# Side-chain swaps in a nanobody against a Shewanella STAS domain

The target was a STAS domain-containing protein from Shewanella.

Target sequence: MTDQTIKLDSELTIRNIQPIFARLSELLTHDKLLHIDVSQLSRVDTAGAQLLYLFSQTCNARSLKVEWQGGQPELRSNLKSLGIVIPELQSDTQEKML

Starting nanobody, numbered sequentially along the chain: QVQLVESGGGLVQAGGSLRLSCTASGRTSSINAVAWFRQAPGKEREFLATVYYSDGDPYYMDSVKGRFTISRDKGKNTVYLQMDSLKPEDTAVYYCTAKLKDRPYLRYWGQGTQVTVSS

Co-folded model of the target and the binder:
């Protein structure tokens, strides 16, 4: 673990969200580049999806330096079925704006 | 828009070094960050390193940390990737990319430059 990186496991759901929320909040306390590795993440429920969305929006609103890694097709499909768009997890987004 | 042109790729023996250059043109004053990616045959694109212009403190993925160094020449709108201790596994097309301040979710890509590391 580093003060710049979080690597998520295969699920982000109400059952495991509290320590992940705490870790993401800790990452937001500094202005170093943040590396968010979701390459193993495939399943989210509404709570997990909302956490990722709020984190993405917070990083953008504060102009934080962030690099997202991964985004399996299953994760993108799961987020879409929940009605949540996280721009950093869209496949190969050139010229796209929100 | 911004255009990015990579150069400096080529054939090198294992253990050798190359320096890649990425020269930007167009809306260069709007560039917020530059990042390097690579793509080996049959693999997905791989993020390697990035530098944000606001602080100049580079970030490196573990696979290249200690071997690759990103640096910037502000006067020439050029970012470099110094690649040392090259391995055959580093063989790939290397891409320079940029993000602009006013479009935080978009990434602009160069055409790529081939790096081939022979054993």

All structures, and all judgments of whether binding rose, fell or held, were computed rather than measured.

## 1. Y105R and Y108R

With Y105R and Y108R in CDR3, predicted affinity was higher than for the starting design. Y105 had hydrogen-bonded to target N60 and rested against N60, P87 and E88. Arginine kept that packing, hydrogen-bonded instead to the target's helical S56 and Q57, and formed a salt bridge with E88. Position 108 went from grazing target Q94 to lying against E95.

The pose also shifted, and binder R45 lost its salt bridge to target D92. Positive charge near two glutamates plausibly helped, though this candidate could not separate the swaps. It became the incumbent, the best design so far.

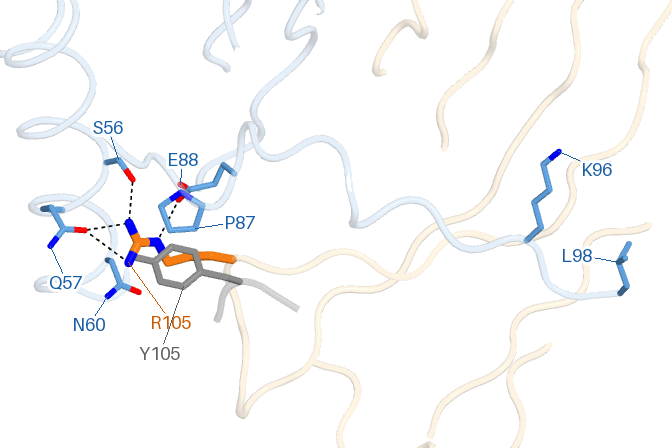
Y105R beside target S56, Q57, N60, P87 and E88, with the old side chain gray, the new one orange and target residues blue. Here and below, any dashes link polar atoms that lie close in one sampled model; the text counts only contacts that most of the models share.

## 2. Y59R, R105S and L106P

Combining Y59R in CDR2 with R105S and L106P in CDR3 lowered predicted affinity. In a shifted pose, R59 gave up tyrosine's contact with target Q4, kept L33, and reached K65 and the backbone of D31. P106 settled against target D92, but the short S105 retained none of arginine's contacts. That loss was a likely cost, although the swaps were not separated. All were dropped.

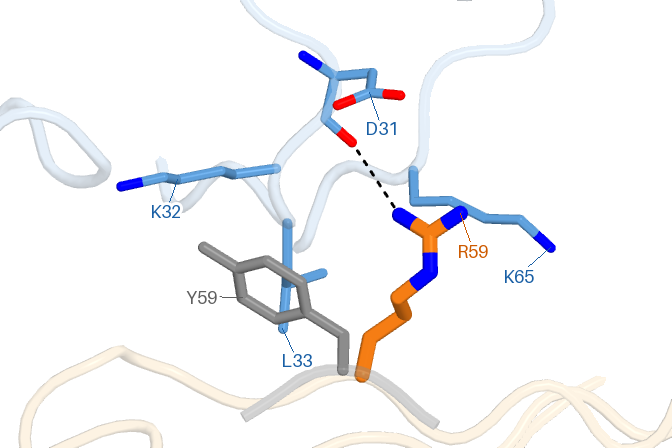
Y59R near target D31, K32, L33 and K65, with the old binder laid onto the new pose.

## 3. Y52W and R105Y

The candidate carrying Y52W in CDR2 and R105Y came out behind in the prediction. Tryptophan covered target L33 and K65, as tyrosine had. Y105 kept the packing at its site, but a hydrogen bond to target N60 replaced the bonds to S56 and Q57, and the E88 salt bridge disappeared. The contacts suggested position 105 as the cause without clearing W52. The incumbent stayed.

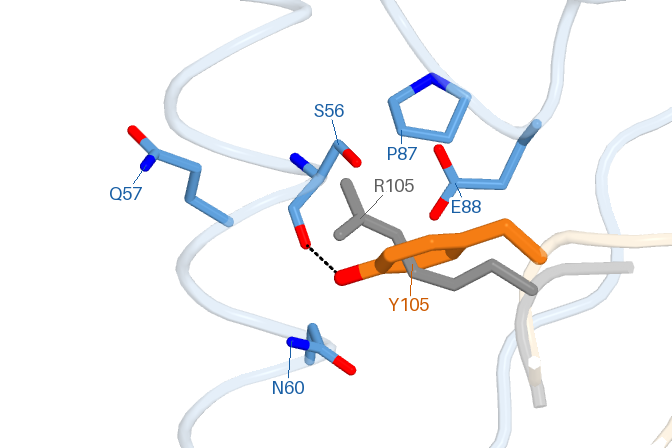
R105Y among target S56, Q57, N60, P87 and E88.

## 4. Y52N

Y52N alone made the nanobody far less likely to bind, by the model. The tyrosine ring had lain against target L33 and K65, whose long side chain is hydrocarbon up to its charged tip. With asparagine, the complex could not be placed reliably. A small polar group probably could not replace that broad surface, and Y52 was kept.

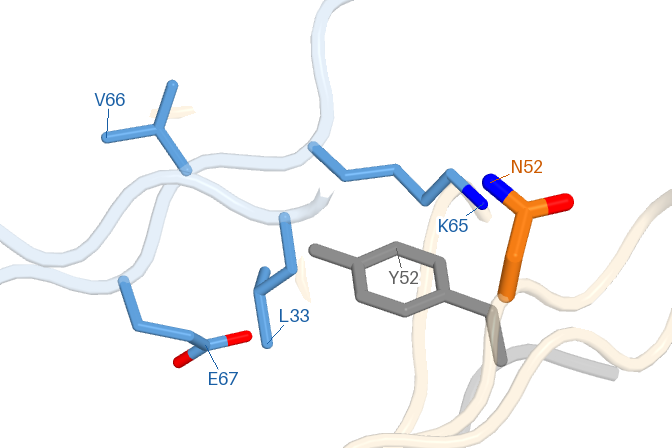
Y52N beside target L33, K65, V66 and E67.

## 5. Y59L

Computed binding went down with Y59L. Tyrosine had spanned target Q4 and L33, whereas leucine reached only L33. Binder R45 regained its salt bridge to target D92 and binder T50 met L33, but these gains did not rescue the candidate. Hydrophobicity alone seemed insufficient here, perhaps because leucine lacked the ring's reach.

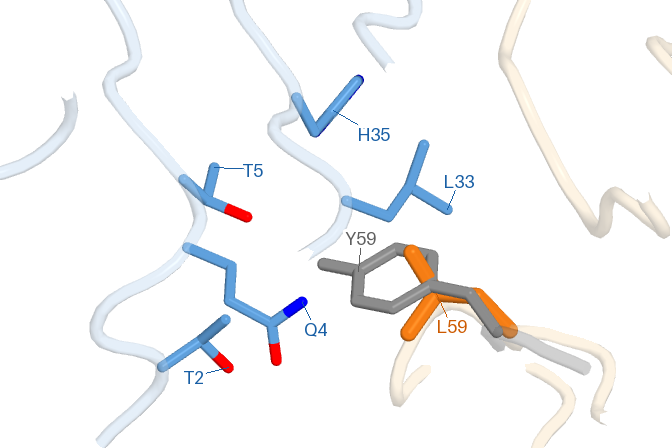
Y59L near target T2, Q4, T5, L33 and H35.

## 6. Y59W

Computed binding went up with Y59W. Tryptophan preserved the contacts with target Q4 and L33, extended to H35 on a strand, and added a hydrogen bond to Q4. Elsewhere, binder Y52 gained a hydrogen bond to target E67, and binder W109 met target D92. The larger ring apparently covered this partly polar patch more fully. This candidate became the incumbent.

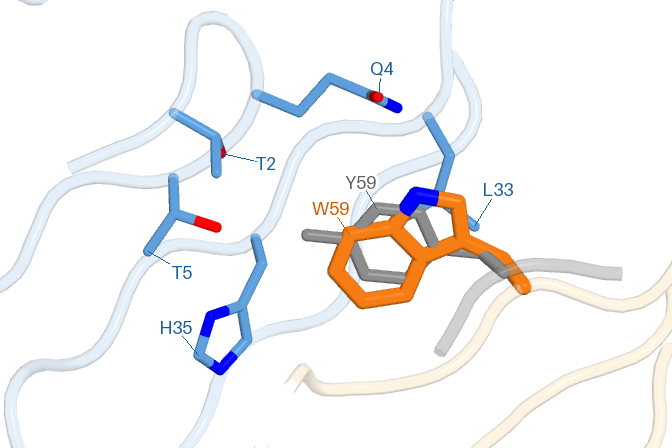
Y59W near target T2, Q4, T5, L33 and H35.

## 7. A35V, Y52G and R103G

Predicted affinity fell steeply with A35V in CDR1, Y52G in CDR2 and R103G in CDR3. No dependable binding arrangement emerged. A35 had only brushed target E67, and R103 had made no lasting contact. Y52, however, had engaged target L33, K65 and E67, and glycine removed its side chain entirely. That was the likeliest cause, given Y52N, though the other swaps may have contributed. None was kept.

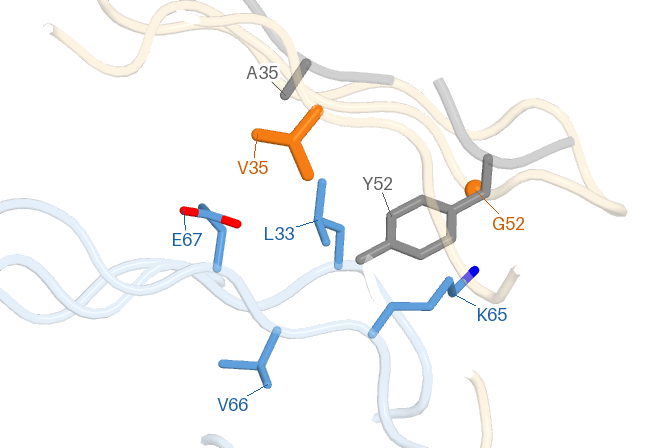
Y52G and A35V near target L33, K65, V66 and E67.

## 8. Y52H, K99T and R107L

Y52H, together with K99T and R107L in CDR3, left the candidate far behind in the prediction. The model could not settle on a complex. All three original residues had engaged target E67, a strand residue: Y52 through a hydrogen bond, K99 and R107 through salt bridges. K99 had also bonded to the backbone of target V66. Removing both positive charges while shrinking the ring probably dismantled this network, so the incumbent stood.

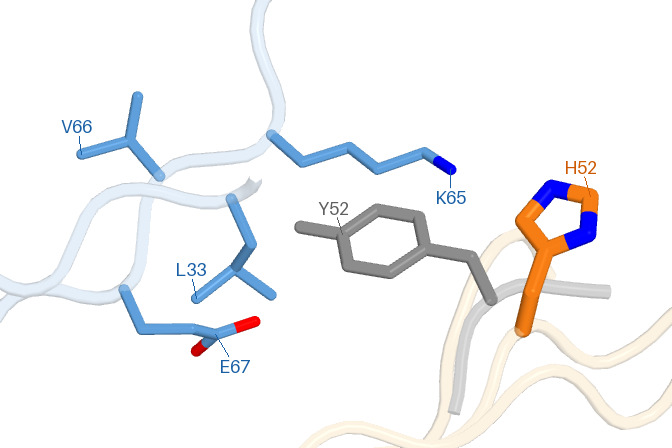
Y52H near target L33, K65, V66 and E67, with the variant laid onto the earlier design's pose.

## 9. Y52I and R107D

For Y52I with R107D, predicted affinity was much lower. The binding geometry was too uncertain to yield new contacts. Isoleucine could not supply tyrosine's hydrogen bond to target E67, and aspartate put a negative charge where arginine had paired with that glutamate. Either could have been damaging, and both were discarded.

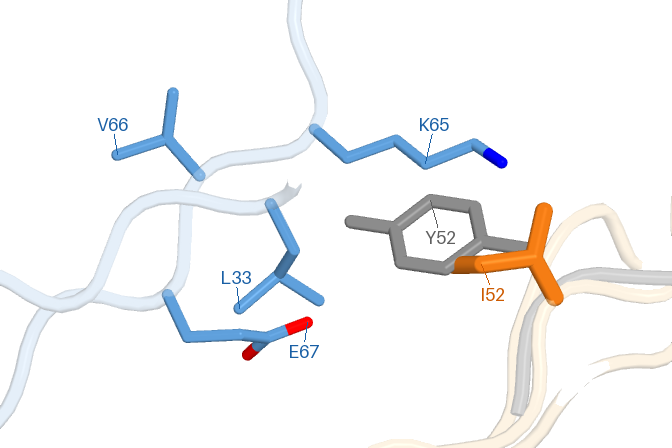
Y52I near target L33, K65, V66 and E67, with the variant laid onto the earlier design's pose.

## 10. N32R

The CDR1 swap N32R made binding less likely, by the model. Asparagine had no persistent target contact, while arginine reached the backbone of target S63 with a hydrogen bond. Meanwhile, framework E44 lost contact with target S39, and framework F47 lost its backbone hydrogen bond to target Q69. The new bond may have come at the expense of the fit elsewhere. N32 stayed.

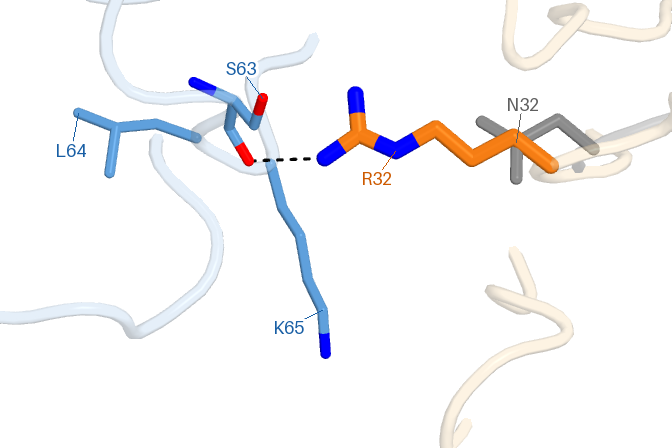
N32R beside target S63, L64 and K65.

## 11. R105Y

On its own, R105Y sent computed binding sharply down. Tyrosine still lay against target N60, P87 and E88 and hydrogen-bonded to Q57, but the S56 bond and the E88 salt bridge were gone. Binder E44, F47 and Y52 each lost a contact too. Because local packing survived, this isolated swap suggested that arginine's charge and hydrogen bonding were what mattered. R105 was retained.

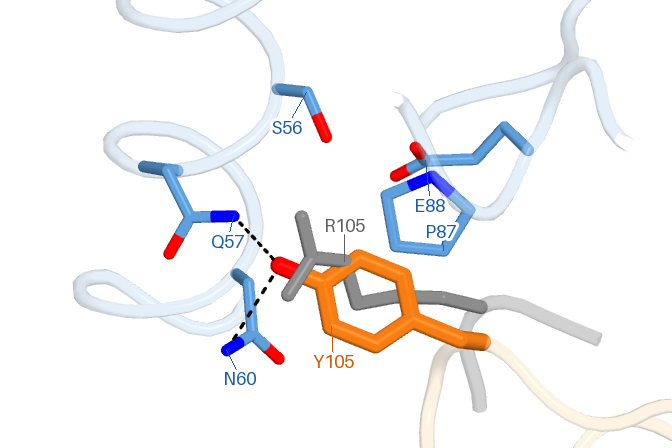
R105Y among target S56, Q57, N60, P87 and E88.

## 12. A35Y

Predicted affinity dropped a long way with A35Y. The alanine had sat just within reach of target E67, and with tyrosine no trustworthy pose was found. A bulky ring may have crowded the binder residues gathered around that glutamate, an inference the missing contacts could not confirm. The incumbent kept its alanine.

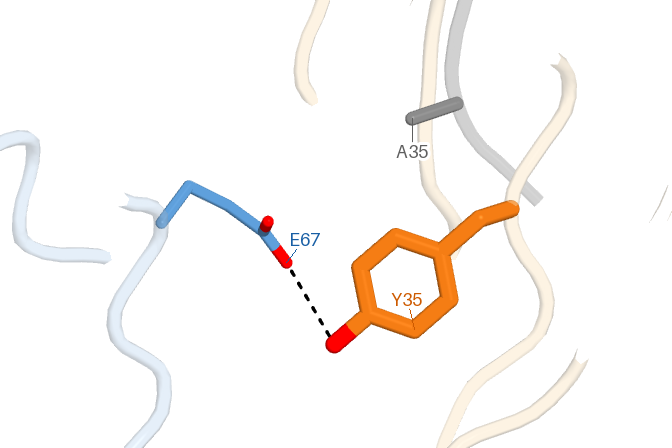
A35Y next to target E67.

## 13. Y53F

Y53F in CDR2 left predicted affinity about the same. Neither ring touched the target consistently, so the hydroxyl appeared dispensable, in contrast to the hydrogen-bonding role of neighboring Y52. Binder W59 lost its packing against target Q4 without evident cost. The swap was not carried forward.

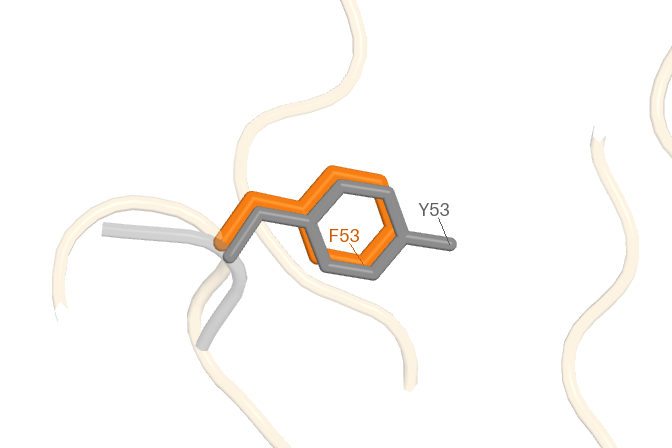
Y53F, with no target residue close enough to be drawn.

## 14. S29F, A33S and D57E

With S29F and A33S in CDR1 and D57E in CDR2, the candidate came out ahead in the prediction. Positions 29 and 57 made no stable target contact before or after, and S33 only skimmed target E67. Framework R45 gained a backbone hydrogen bond to target Q69. These modest differences did not clearly explain the gain, and no single swap could be credited. All three entered the new incumbent.

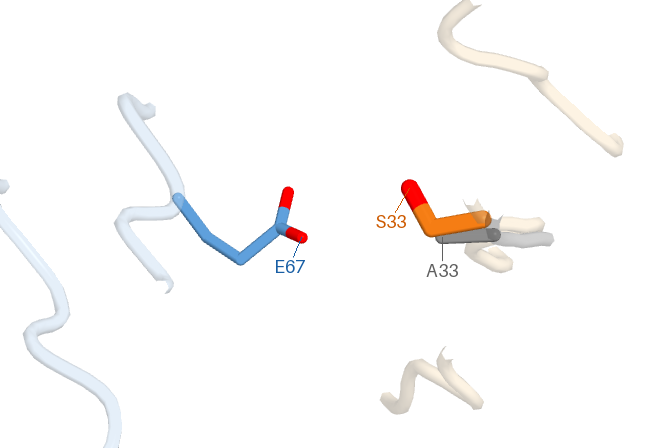
A33S next to target E67.

## 15. N32R, Y53F and G56D

Predicted affinity fell when N32R was joined by Y53F and G56D in CDR2. R32 formed hydrogen bonds to the backbone of target S63 and L64, while positions 53 and 56 stayed out of contact. Binder R45 lost its backbone bond to target Q69. The trade resembled that of N32R alone, and the incumbent was unchanged.

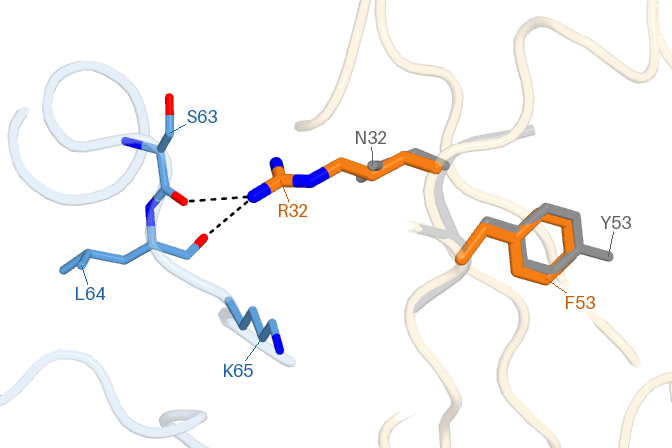
N32R and Y53F, with target S63, L64 and K65.

## 16. N32R and P58A

Pairing N32R with P58A in CDR2 made the candidate much less likely to bind, by the model. R32 again reached the backbone of target S63 and L64, and binder E57 gained a salt bridge to target K65, but binder E44 lost target S39. Position 58 had no sustained target contact in either form. The contacts did not explain so large a drop, though removing proline may have loosened CDR2. Neither swap was kept.

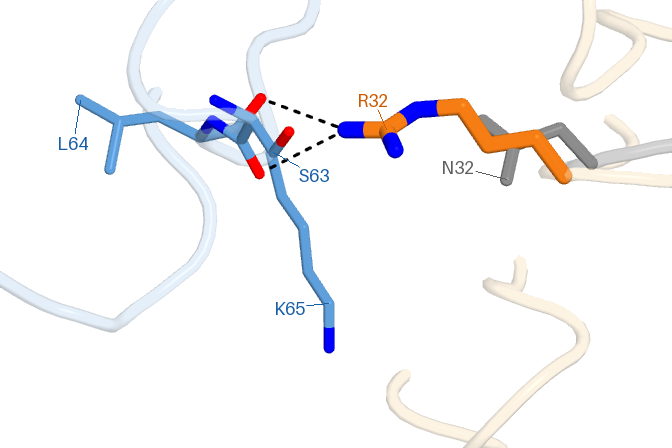
N32R beside target S63, L64 and K65.

## 17. W59R

Computed binding went down heavily with W59R. Tryptophan had rested on target Q4 and L33, whereas arginine kept only L33 and brought its positive charge close to target K65. Binder T50 also lost its hydrogen bond and packing with target E67. Repulsion and the missing aromatic surface plausibly acted together, and W59 remained.

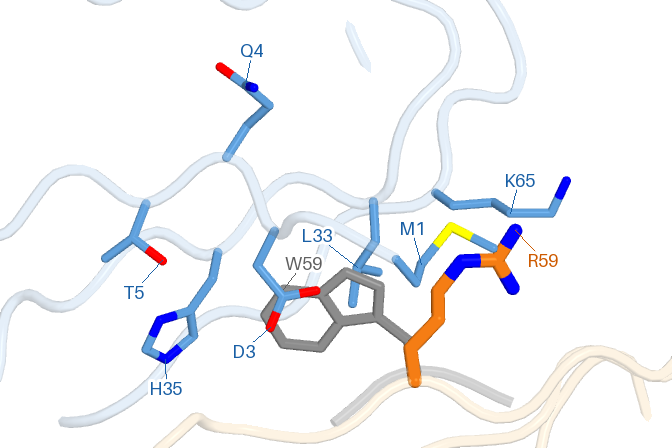
W59R near target Q4, L33, H35 and K65.

## 18. N32R, G56D and R103A

Predicted affinity was lower with N32R, G56D and R103A. R32 bonded to the backbone of target S63 and L64, while positions 56 and 103 remained without regular contacts. Binder E44 lost target S39, R45 lost its bond to target Q69, and R105 lost its salt bridge to target E88. Those losses probably outweighed the new bonds, and the candidate was set aside.

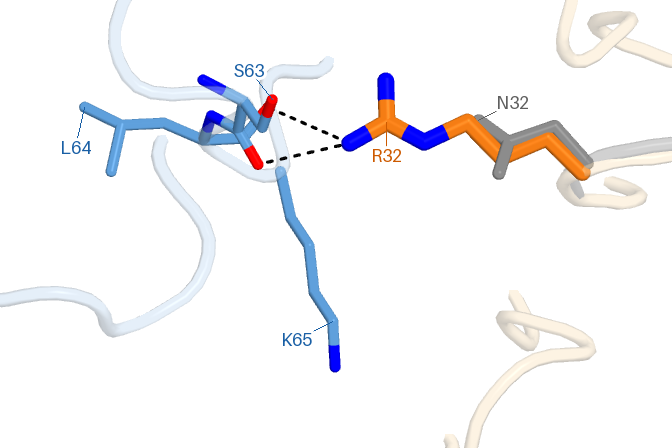
N32R beside target S63, L64 and K65.

## The best design and what the target favored

Candidate 14 was the best overall, carrying S29F, A33S, D57E, Y59W, Y105R and Y108R. Its predicted affinity was far higher than the starting design's, and its interface was modelled with confidence.

Final sequence: QVQLVESGGGLVQAGGSLRLSCTASGRTFSINSVAWFRQAPGKEREFLATVYYSDGEPWYMDSVKGRFTISRDKGKNTVYLQMDSLKPEDTAVYYCTAKLKDRPRLRRWGQGTQVTVSS

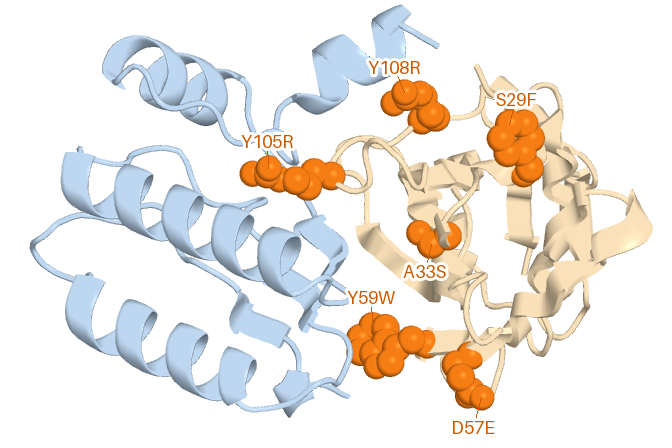
The final complex, with the target pale blue, the binder pale orange and side chains that differ from the start as orange spheres.

The predictions favored a binder that surrounded target E67 with positive charges, K99 and R107, and hydrogen-bonding side chains, T50 and Y52, although the two charges were never tested alone. Beside this network, they favored aromatic surfaces: tyrosine at binder 52 against target K65, and tryptophan at binder 59 against target Q4 and L33. At binder 105 they favored arginine, which could bond to target S56 and Q57 while pairing with E88.

Untested supporting contacts included binder F47 along target H35, E67 and Q69, and salt bridges from binder D55 to target K65 and from binder R45 to target E95.

The predictions argued against small or non-aromatic residues at binder 52, leucine or arginine at 59, tyrosine at 35 or 105, and stripping positive charge from around target E67. They also disfavored arginine at binder 32, whose added hydrogen bonds always came with contacts lost elsewhere.